# A nanobody against a DUF5405 domain: reading the interface

A tyrosine on a β-strand sits in the middle of this site, with side chains from all three nanobody CDRs gathered around it. The target is the DUF5405 domain-containing protein of Anaerotignum sp. MB30-C6, and the sequence used may be a single domain of it. Every structure and binding outcome here comes from computation, and none has been measured.

Target sequence: MIKLIRDYCIDGQAYDYALKLDTKKDDKDGKRVYSVIGYYGTVDGCIQGLYKVLCRKLVAEEVLTLKEAEKRFQDIANELKVVMPDCFK

Starting nanobody (VHH): QVQLVESGGGLVQAGGSLRLSCAASGSISRDSAGGWYRQAPGKQRELVATIDVYGNLYYADSVKGRFTISRDNAKNTVYLQMNSLKPEDTAVYYCRHFLSSGSRDRDYWGQGTQVTVSS

Computed backbone of the complex, before any changes:
Amino acid sequence: MIKLIRDYCIDGQAYDYALKLDTKKDDKDGKRVYSVIGYYGTVDGCIQGLYKVLCRKLVAEEVLTLKEAEKRFQDIANELKVVMPDCFK
Amino acid sequence: QVQLVESGGGLVQAGGSLRLSCAASGSISRDSAGGWYRQAPGKQRELVATIDVYGNLYYADSVKGRFTISRDNAKNTVYLQMNSLKPEDTAVYYCRHFLSSGSRDRDYWGQGTQVTVSS
């Protein structure tokens, strides 16, 4: 399991990788509960998927000008060490 | 209990098209991450196309541009449109859903549908 930012993680699967969110809750058997966000063929796919999720959540939760959004998307990209999509470059 | 039912498989000539459907039977409380996988004889099961809980799509390189995954949340159904089919696409195709039901999250798999592409 690879721990990412903001309680996200990548969990290795039999055929692929799962992008998961740690819910910080335990089930009735005392095991930590993770929410599956999506399945990807590579670790890079999970990281690119997380970038999209974080950018979408930001726009859903805040009112931003386009310039502010570009800055915040760039900050997220830097945090994940990914290249920001061309639509803002 | 939730059951996944695949349909739409069959025999098709190379260059042809098929559309697979995966309907969830039973009670589903929210949108799910899911997708399509395939297994050819003597090979490991592999990811084909997936859709996350937010609707973001992922495709294996071998099918990108030819296959399209889509979801109808009102019908609890995921589709795989397969175009420009090749003999190497021959496999049993499985759908997968990660579903939350009550206090417990689970992976569900269909029983598979055969797709055969003849030359």
């Amino acid at each position: 399991m690879i721990k990412l930012i903001r309680d996200y993680c990548i969990d290795g699967q039999a055929y692929d990788y799962a992008l998961k969110l740690d819910t910080k809750k335990d089930d009735k058997d005392g095991k930590r509960v993770y929410s599956v966000i999506g399945y990807y063929g590579t670790v890079d796919g999970c990281i690119q998927g997380l970038y999209k999720v974080l950018c979408r959540k930001l726009v859903a939760e805040e009112v931003l000008t386009l310039k502010e959004a570009e800055k915040r998307f760039q900050d997220i990209a830097n945090e994940l060490k990914v290249v920001m999509p061309d639509c803002f470059k | 209990q939730v059951q996944l039912v695949e349909s739409g498989g069959g025999l098709v000539q190379a260059g042809g098209s098929l559309r697979l459907s995966c309907a969830a039977s039973g009670s589903i409380s929210r949108d799910s991450a899911g997708g399509w996988y395939r297994q050819a004889p003597g090979k490991q099961r592999e990811l084909v196309a997936t859709i996350d809980v937010y609707g973001n799509l992922y495709y294996a390189d071998s099918v990108k541009g030819r296959f399209t995954i889509s979801r109808d949340n009102a019908k609890n159904t995921v589709y795989l449109q397969m175009n420009s089919l090749k003999p190497e696409d021959t496999a049993v195709y499985y759908c997968r859903h990660f579903l939350s039901s009550g206090s417990r999250d689970r992976d569900y798999w269909g029983q598979g549908t055969q797709v055969t592409v003849s030359s």

Numbering is sequential along each chain and follows no antibody scheme. The central tyrosine is target Y39, in a stretch of strand running from Y34 to Y40. On one side lies a target helix carrying K52, V53 and R56, which faces CDR2. On the other is a target loop with Y15 and D16, met by binder framework residues Y37, R45, L47 and W109 and by R96 of CDR3.

Substitutions are always in the binder. Each mutant is built on and compared with the reference, the best design up to that point, which is initially the starting nanobody.

## The helix face and the central strand

Y54W+N56D, both in CDR2, has a negative predicted effect. Binder Y54 touches target I37, V53 and R56, and its backbone hydrogen-bonds to R56. Tryptophan stays against V53 and R56 but loses I37 and the hydrogen bond. D56 trades the asparagine's contact with target K52 for a salt bridge to R56, and binder S103 picks up target D27. The larger ring may fit poorly between strand and helix, though the pair does not separate the two effects.

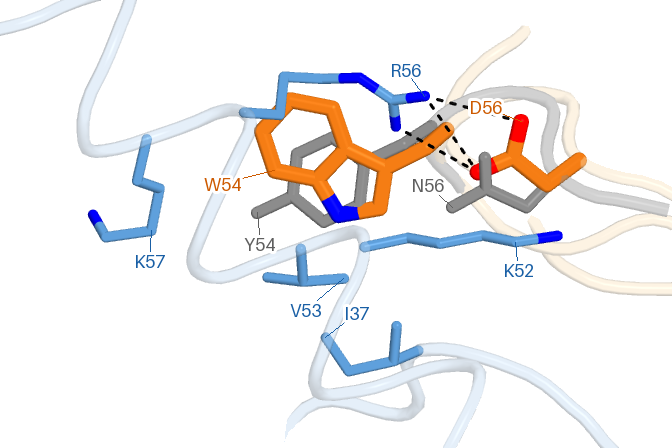
Y54W+N56D beside target I37, K52, V53 and R56, with old side chains in gray, new ones in orange and target residues in blue. In every panel, a dashed line is a polar contact in that particular model; the description keeps to bonds found in a majority of the models.

For A33I+S100Q the predicted effect is positive, and this mutant becomes the reference. In CDR1, A33 reaches only target Y39, whereas isoleucine also covers V36 and G38. Glycine has no side chain, so it plausibly leaves room for a branched hydrophobe. In CDR3, S100 has no steady contact, while the longer glutamine lies against target V36 and hydrogen-bonds to its backbone. Either or both could account for the gain.

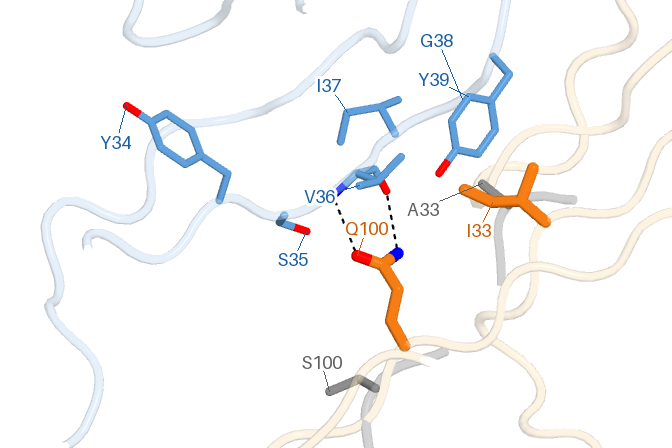
A33I+S100Q along the target strand from Y34 to Y39.

## Charges and rings around target D16 and Y39

N56E+R96E gives a strongly negative predicted effect. Binder N56 only grazes the helix in the reference, and glutamate adds contact with target K52 and a salt bridge to R56. However, E96 loses both the arginine's salt bridge to target D16 and its contact with Y39. Binder F98 also leaves V36, although Q100 gains hydrogen bonds to the strand. Putting an acid where D16 had a positive partner is the likelier cause.

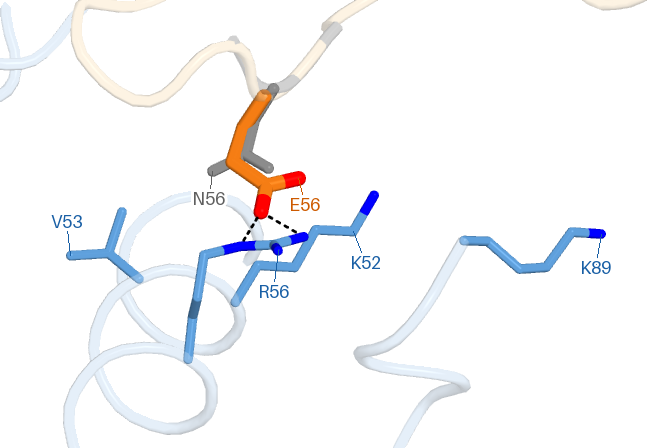
N56E near target K52, V53 and R56.

With Y54D+Y58D+F98I, the predicted effect is again strongly negative. No reliable pose emerges, so the new contacts are unknown. In the reference, binder Y54 covers target I37 and V53, Y58 rests on Y40 and G41 and hydrogen-bonds to the G41 backbone, and F98 lies against V36 and Y39. Removing these rings together probably strips away too much nonpolar surface.

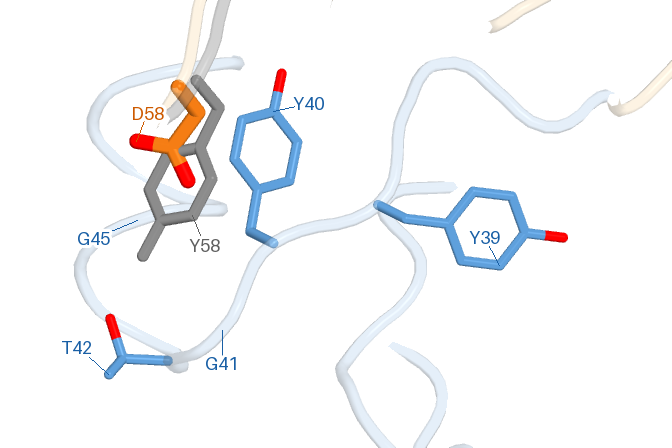
Y58D with target Y39, Y40, G41, T42 and G45.

The predicted effect of R96Y+F98D is negative. Binder Y96 still touches target Y39 but cannot form a salt bridge with D16. D98 hydrogen-bonds to Y39 and remains against it, while giving up V36. Binder L47 also loses target D16 and Y39, and Q100 no longer lies against V36. The pair removes a positive charge and adds a negative one, which may suit the surroundings of D16 poorly.

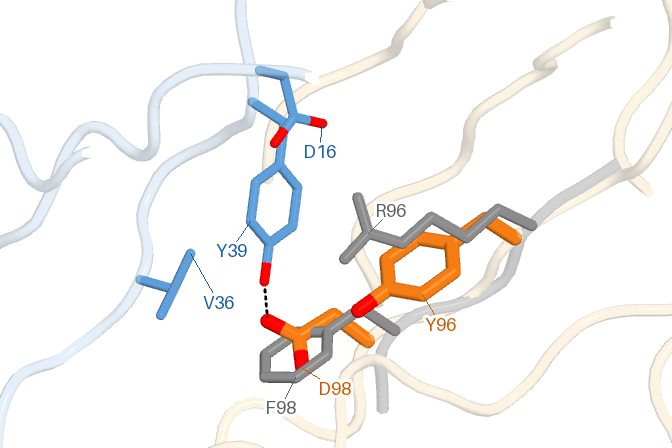
R96Y+F98D with target D16, V36 and Y39.

V53I+F98N is about neutral in its predicted effect, so the reference stands. Like the valine it replaces, binder I53 touches target I37 and shares a backbone-to-backbone hydrogen bond with it. N98 drops the contact with target V36 but hydrogen-bonds to Y39, and binder S103 gains target D27. An uncharged polar group thus seems tolerable at 98, at least in this pairing.

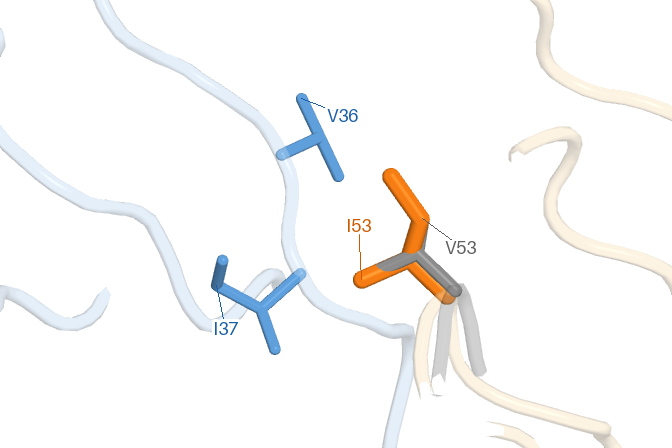
V53I next to target V36 and I37.

## CDR2 between target R56 and Y40

N56D+L99D has a positive predicted effect and becomes the new reference. Aspartate turns a glancing approach to the helix into a salt bridge with target R56. Position 99 has no steady target contact before or after, and binder D52 loses a hydrogen bond to target Y40. The salt bridge is the most evident explanation, though an indirect contribution from L99D remains possible. It also suggests that Y54W was the liability in the first mutant.

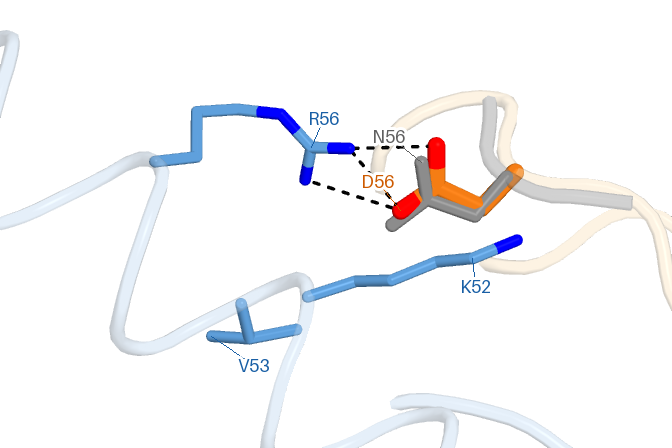
N56D facing target K52, V53 and R56.

D56Q+R96H comes out negative in predicted effect. Binder Q56 touches target K52 and no longer pairs with R56. H96 stays against target Y39, but histidine is shorter than arginine and mostly uncharged, and the bridge to D16 disappears. Binder L47 loses D16 too. With both salt bridges gone, the cost cannot be assigned to either alone.

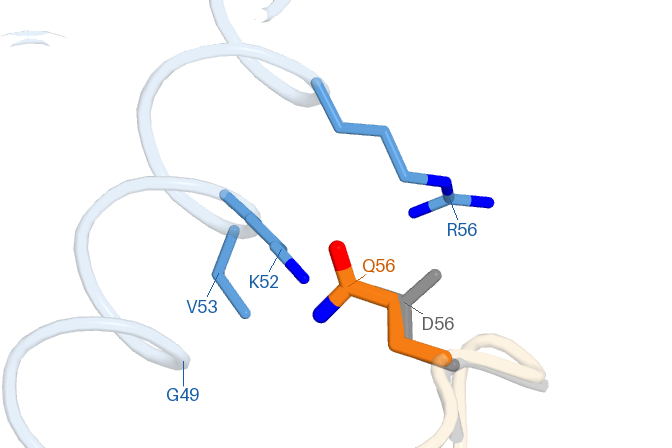
D56Q beside target G49, K52, V53 and R56.

The predicted effect of G34V+D52N+V53I is positive, and all three substitutions pass into the reference. Binder D52 only skims target I37, G38 and Y40, whereas asparagine hydrogen-bonds to Y40. I53 keeps the valine's contacts with target I37. Position 34 makes no steady contact as glycine or valine, so any benefit there would be indirect, perhaps through a stiffer CDR1. Which substitution matters most is unresolved.

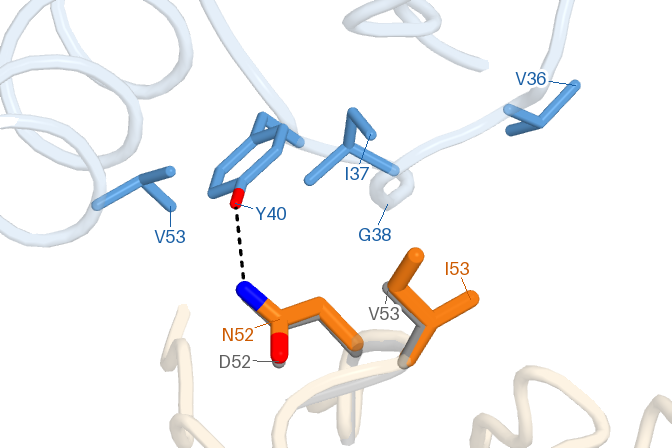
D52N+V53I with target V36, I37, G38, Y40 and V53.

For I33A+N52D+Y58N, the predicted effect is negative by a wide margin. Binder A33 merely brushes target I37 and G38, where isoleucine covered V36, G38 and Y39. D52 gives up the hydrogen bond to target Y40, and N58 keeps Y40 but loses G41 and its backbone hydrogen bond. Farther away, binder Y37 loses contact with target Y15, and L47 with D16, suggesting that the whole nanobody sits less snugly.

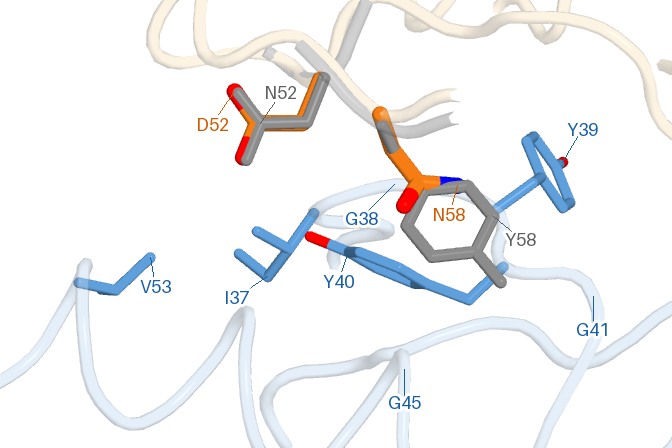
N52D+Y58N near target I37, G38, Y39, Y40 and G41.

## The helix, the G41 loop and CDR3

D56F+Q100L produces a negative predicted effect. Phenylalanine spreads across target K52, V53 and R56 but forfeits the salt bridge. Binder L100 hardly reaches target V36 and has no side-chain group to hydrogen-bond with its backbone. Added hydrophobic bulk apparently fails to repay the polar interactions lost.

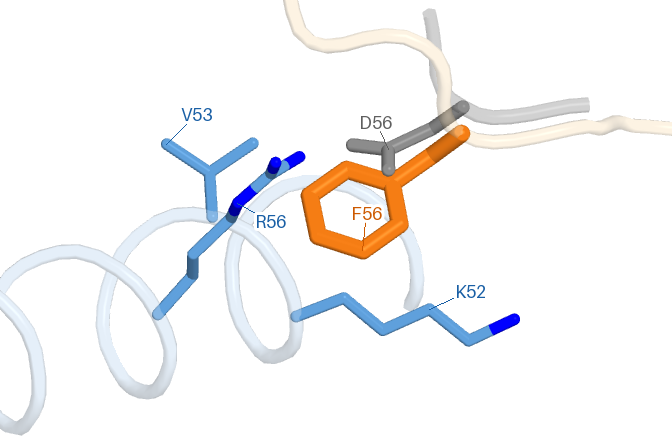
D56F against target K52, V53 and R56.

Y54R+D56Q+Y58F is strongly negative in predicted effect, and the complex cannot be placed with confidence. Chemically, it removes the acid paired with target R56, puts a positive charge near that basic helix in place of the ring covering I37 and V53, and deletes the hydroxyl of binder Y58, which probably supplies the bond to target G41. Any of these could contribute.

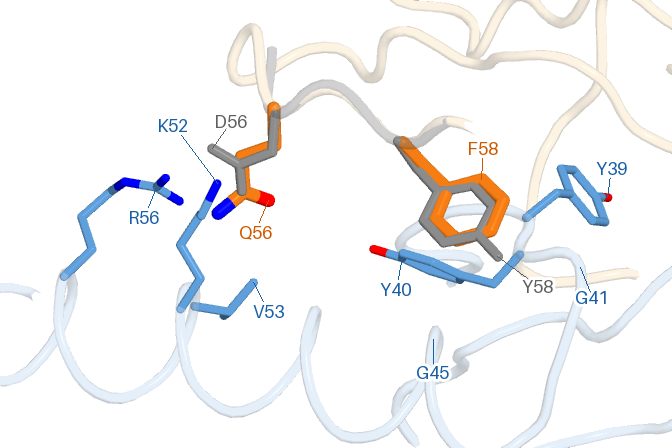
D56Q+Y58F, laid onto the reference's pose, with target Y40, G41, K52, V53 and R56.

A large negative predicted effect also follows D56Y+F98D. Binder Y56, like phenylalanine, lies along target K52, V53 and R56 without a salt bridge. D98 again exchanges contact with target V36 for a hydrogen bond to Y39, and binder T50 stops resting against Y39. Asparagine at 98 made the same exchange in a neutral mutant, so the acid's charge or the loss at 56 is the more likely culprit.

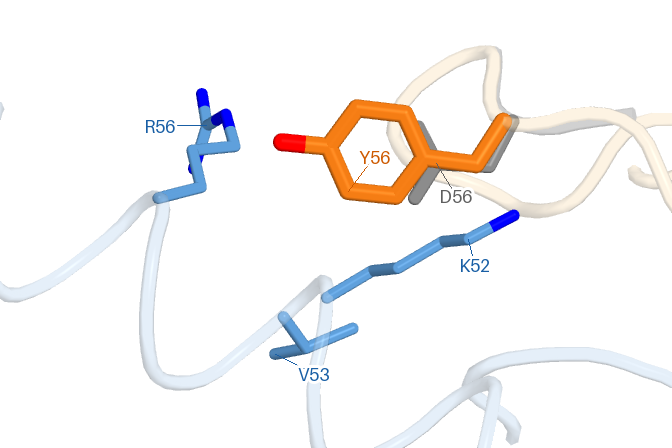
D56Y alongside target K52, V53 and R56.

Y58N+Q100Y has a markedly negative predicted effect. Binder N58 retains target Y40 but loses both the contact and the hydrogen bond with G41. Y100 finds no steady partner, so the glutamine's hold on target V36 is gone. Binder L47 gains G41, evidently too little to compensate.

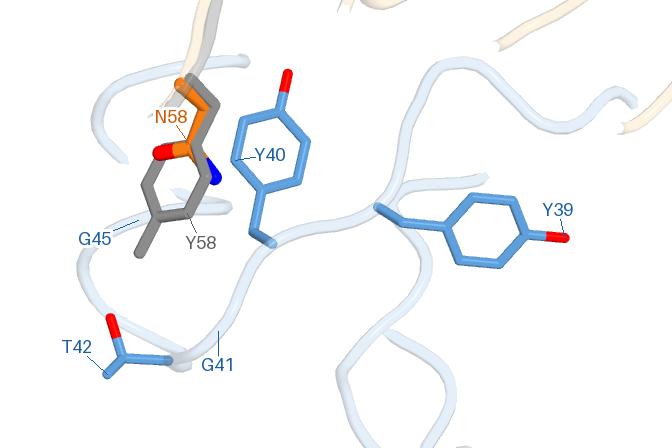
Y58N with target Y39, Y40, G41, T42 and G45.

## The strand's backbone and its partners

With I33V+T50P+Y58F, the predicted effect is strongly negative. The shorter V33 keeps target G38 and Y39 but misses V36. Binder T50 lies against Y39 and hydrogen-bonds to its backbone; proline has no donor and scarcely touches that residue. F58 keeps target Y40 and meets G49 and K52 instead of G41, losing that hydrogen bond as well. Binder L47 also leaves target D16.

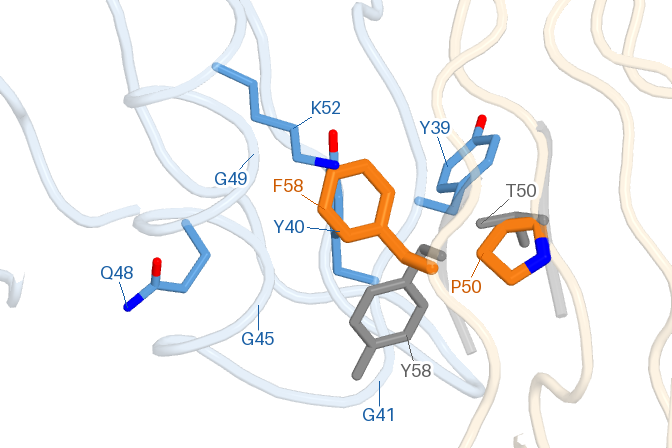
T50P+Y58F among target Y39, Y40, G41, G49 and K52.

N52D+S101Y+R106Y has essentially no predicted effect, and the reference is kept. Binder D52 again loses the hydrogen bond to target Y40. Positions 101 and 106 have no steady contacts with either old or new side chains, while binder Q100 gains a hydrogen bond to the target Y34 backbone. Either the bond to Y40 is worth little or the other changes offset its loss.

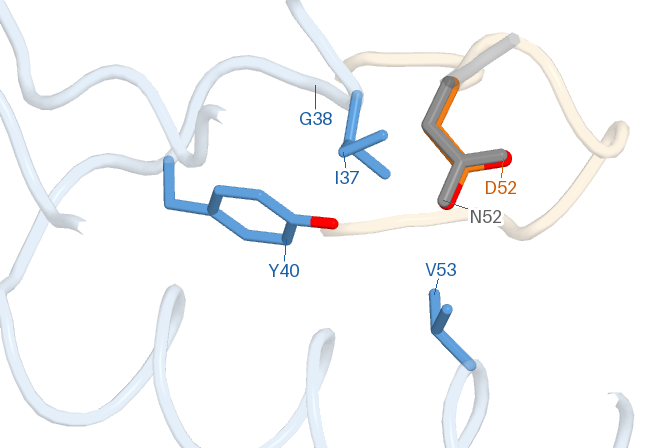
N52D near target I37, G38, Y40 and V53.

I33A+D56N+Q100N carries a large negative predicted effect. Of the isoleucine's partners, binder A33 keeps only target Y39. N56 touches target K52 in place of the salt bridge to R56. N100 preserves the hydrogen bond to the target V36 backbone but loses the close side-chain fit, presumably because it is shorter. These losses may well add up.

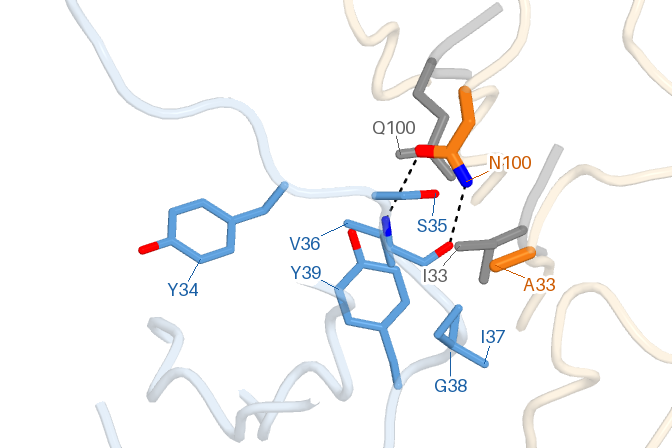
I33A+Q100N along the target strand from Y34 to Y39.

The predicted effect is negative for T50D+Q100E. Binder D50 keeps the threonine's contact and backbone hydrogen bond with target Y39. E100 keeps the glutamine's interactions with target V36 and adds contact and a hydrogen bond with S35. The contacts do not explain the result; one possibility is the cost of shielding acids from water without positive partners.

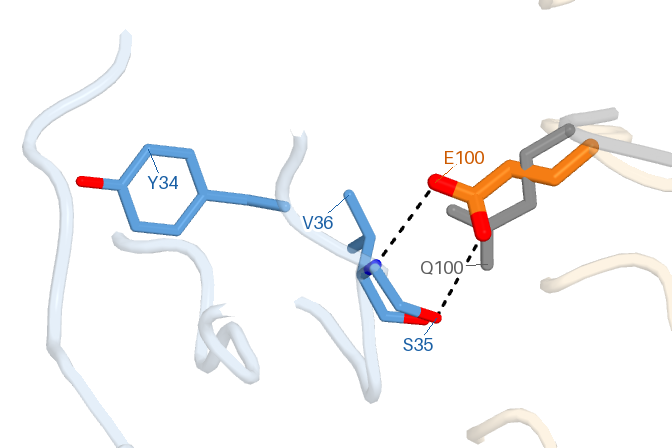
Q100E beside target Y34, S35 and V36.

D56N+Q100S, which restores the starting residues at both positions, has a negative predicted effect. Binder N56 only brushes target K52 and V53, without the bridge to R56, and S100 has no steady contact. This supports the value of D56 and Q100 together without ranking them.

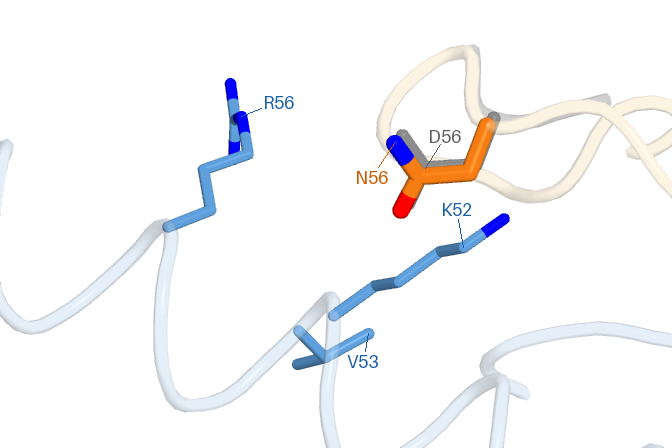
D56N facing target K52, V53 and R56.

## What the predictions favor

The best design is the reference established by G34V+D52N+V53I, which also carries A33I, S100Q, N56D and L99D. Its modelled interface is confident, and it is predicted to be far better than the starting nanobody.

Final sequence: QVQLVESGGGLVQAGGSLRLSCAASGSISRDSIVGWYRQAPGKQRELVATINIYGDLYYADSVKGRFTISRDNAKNTVYLQMNSLKPEDTAVYYCRHFDQSGSRDRDYWGQGTQVTVSS

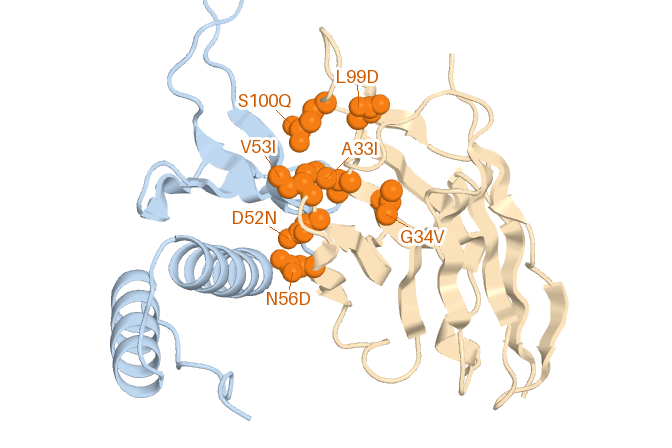
The whole final complex, with the target in pale blue, the binder in pale orange and side chains that differ from the start as orange spheres.

Along the target strand, the predictions favor close nonpolar cover and hydrogen bonds to the backbone. That means isoleucine at binder 33 over target V36, G38 and Y39, threonine at 50 against Y39, and a long, uncharged amide at 100 reaching V36. Valine or isoleucine at 53 keeps the backbone pairing with target I37. Phenylalanine suits 98, with asparagine apparently tolerated.

On the flanks, they favor complementary charges: aspartate at binder 56 for target R56, and arginine at 96 for target D16. Tyrosines are preferred at 54, over target I37 and V53, and at 58, against Y40 and G41. The framework contacts with target Y15 and D16 are retained in the final design, but substitutions there are untested. The case for binder V34, N52 and D99 individually is weaker, and 101 and 106 appear permissive.

Every mutant changes several positions, so the cautions apply to combinations. The predictions disfavor those that shrink 33, replace Y54, Y58 or R96, remove the acid at 56, put proline at 50, or introduce acids at 50, 98 or 100. Extra contacts alone are no assurance of better predicted binding to this target.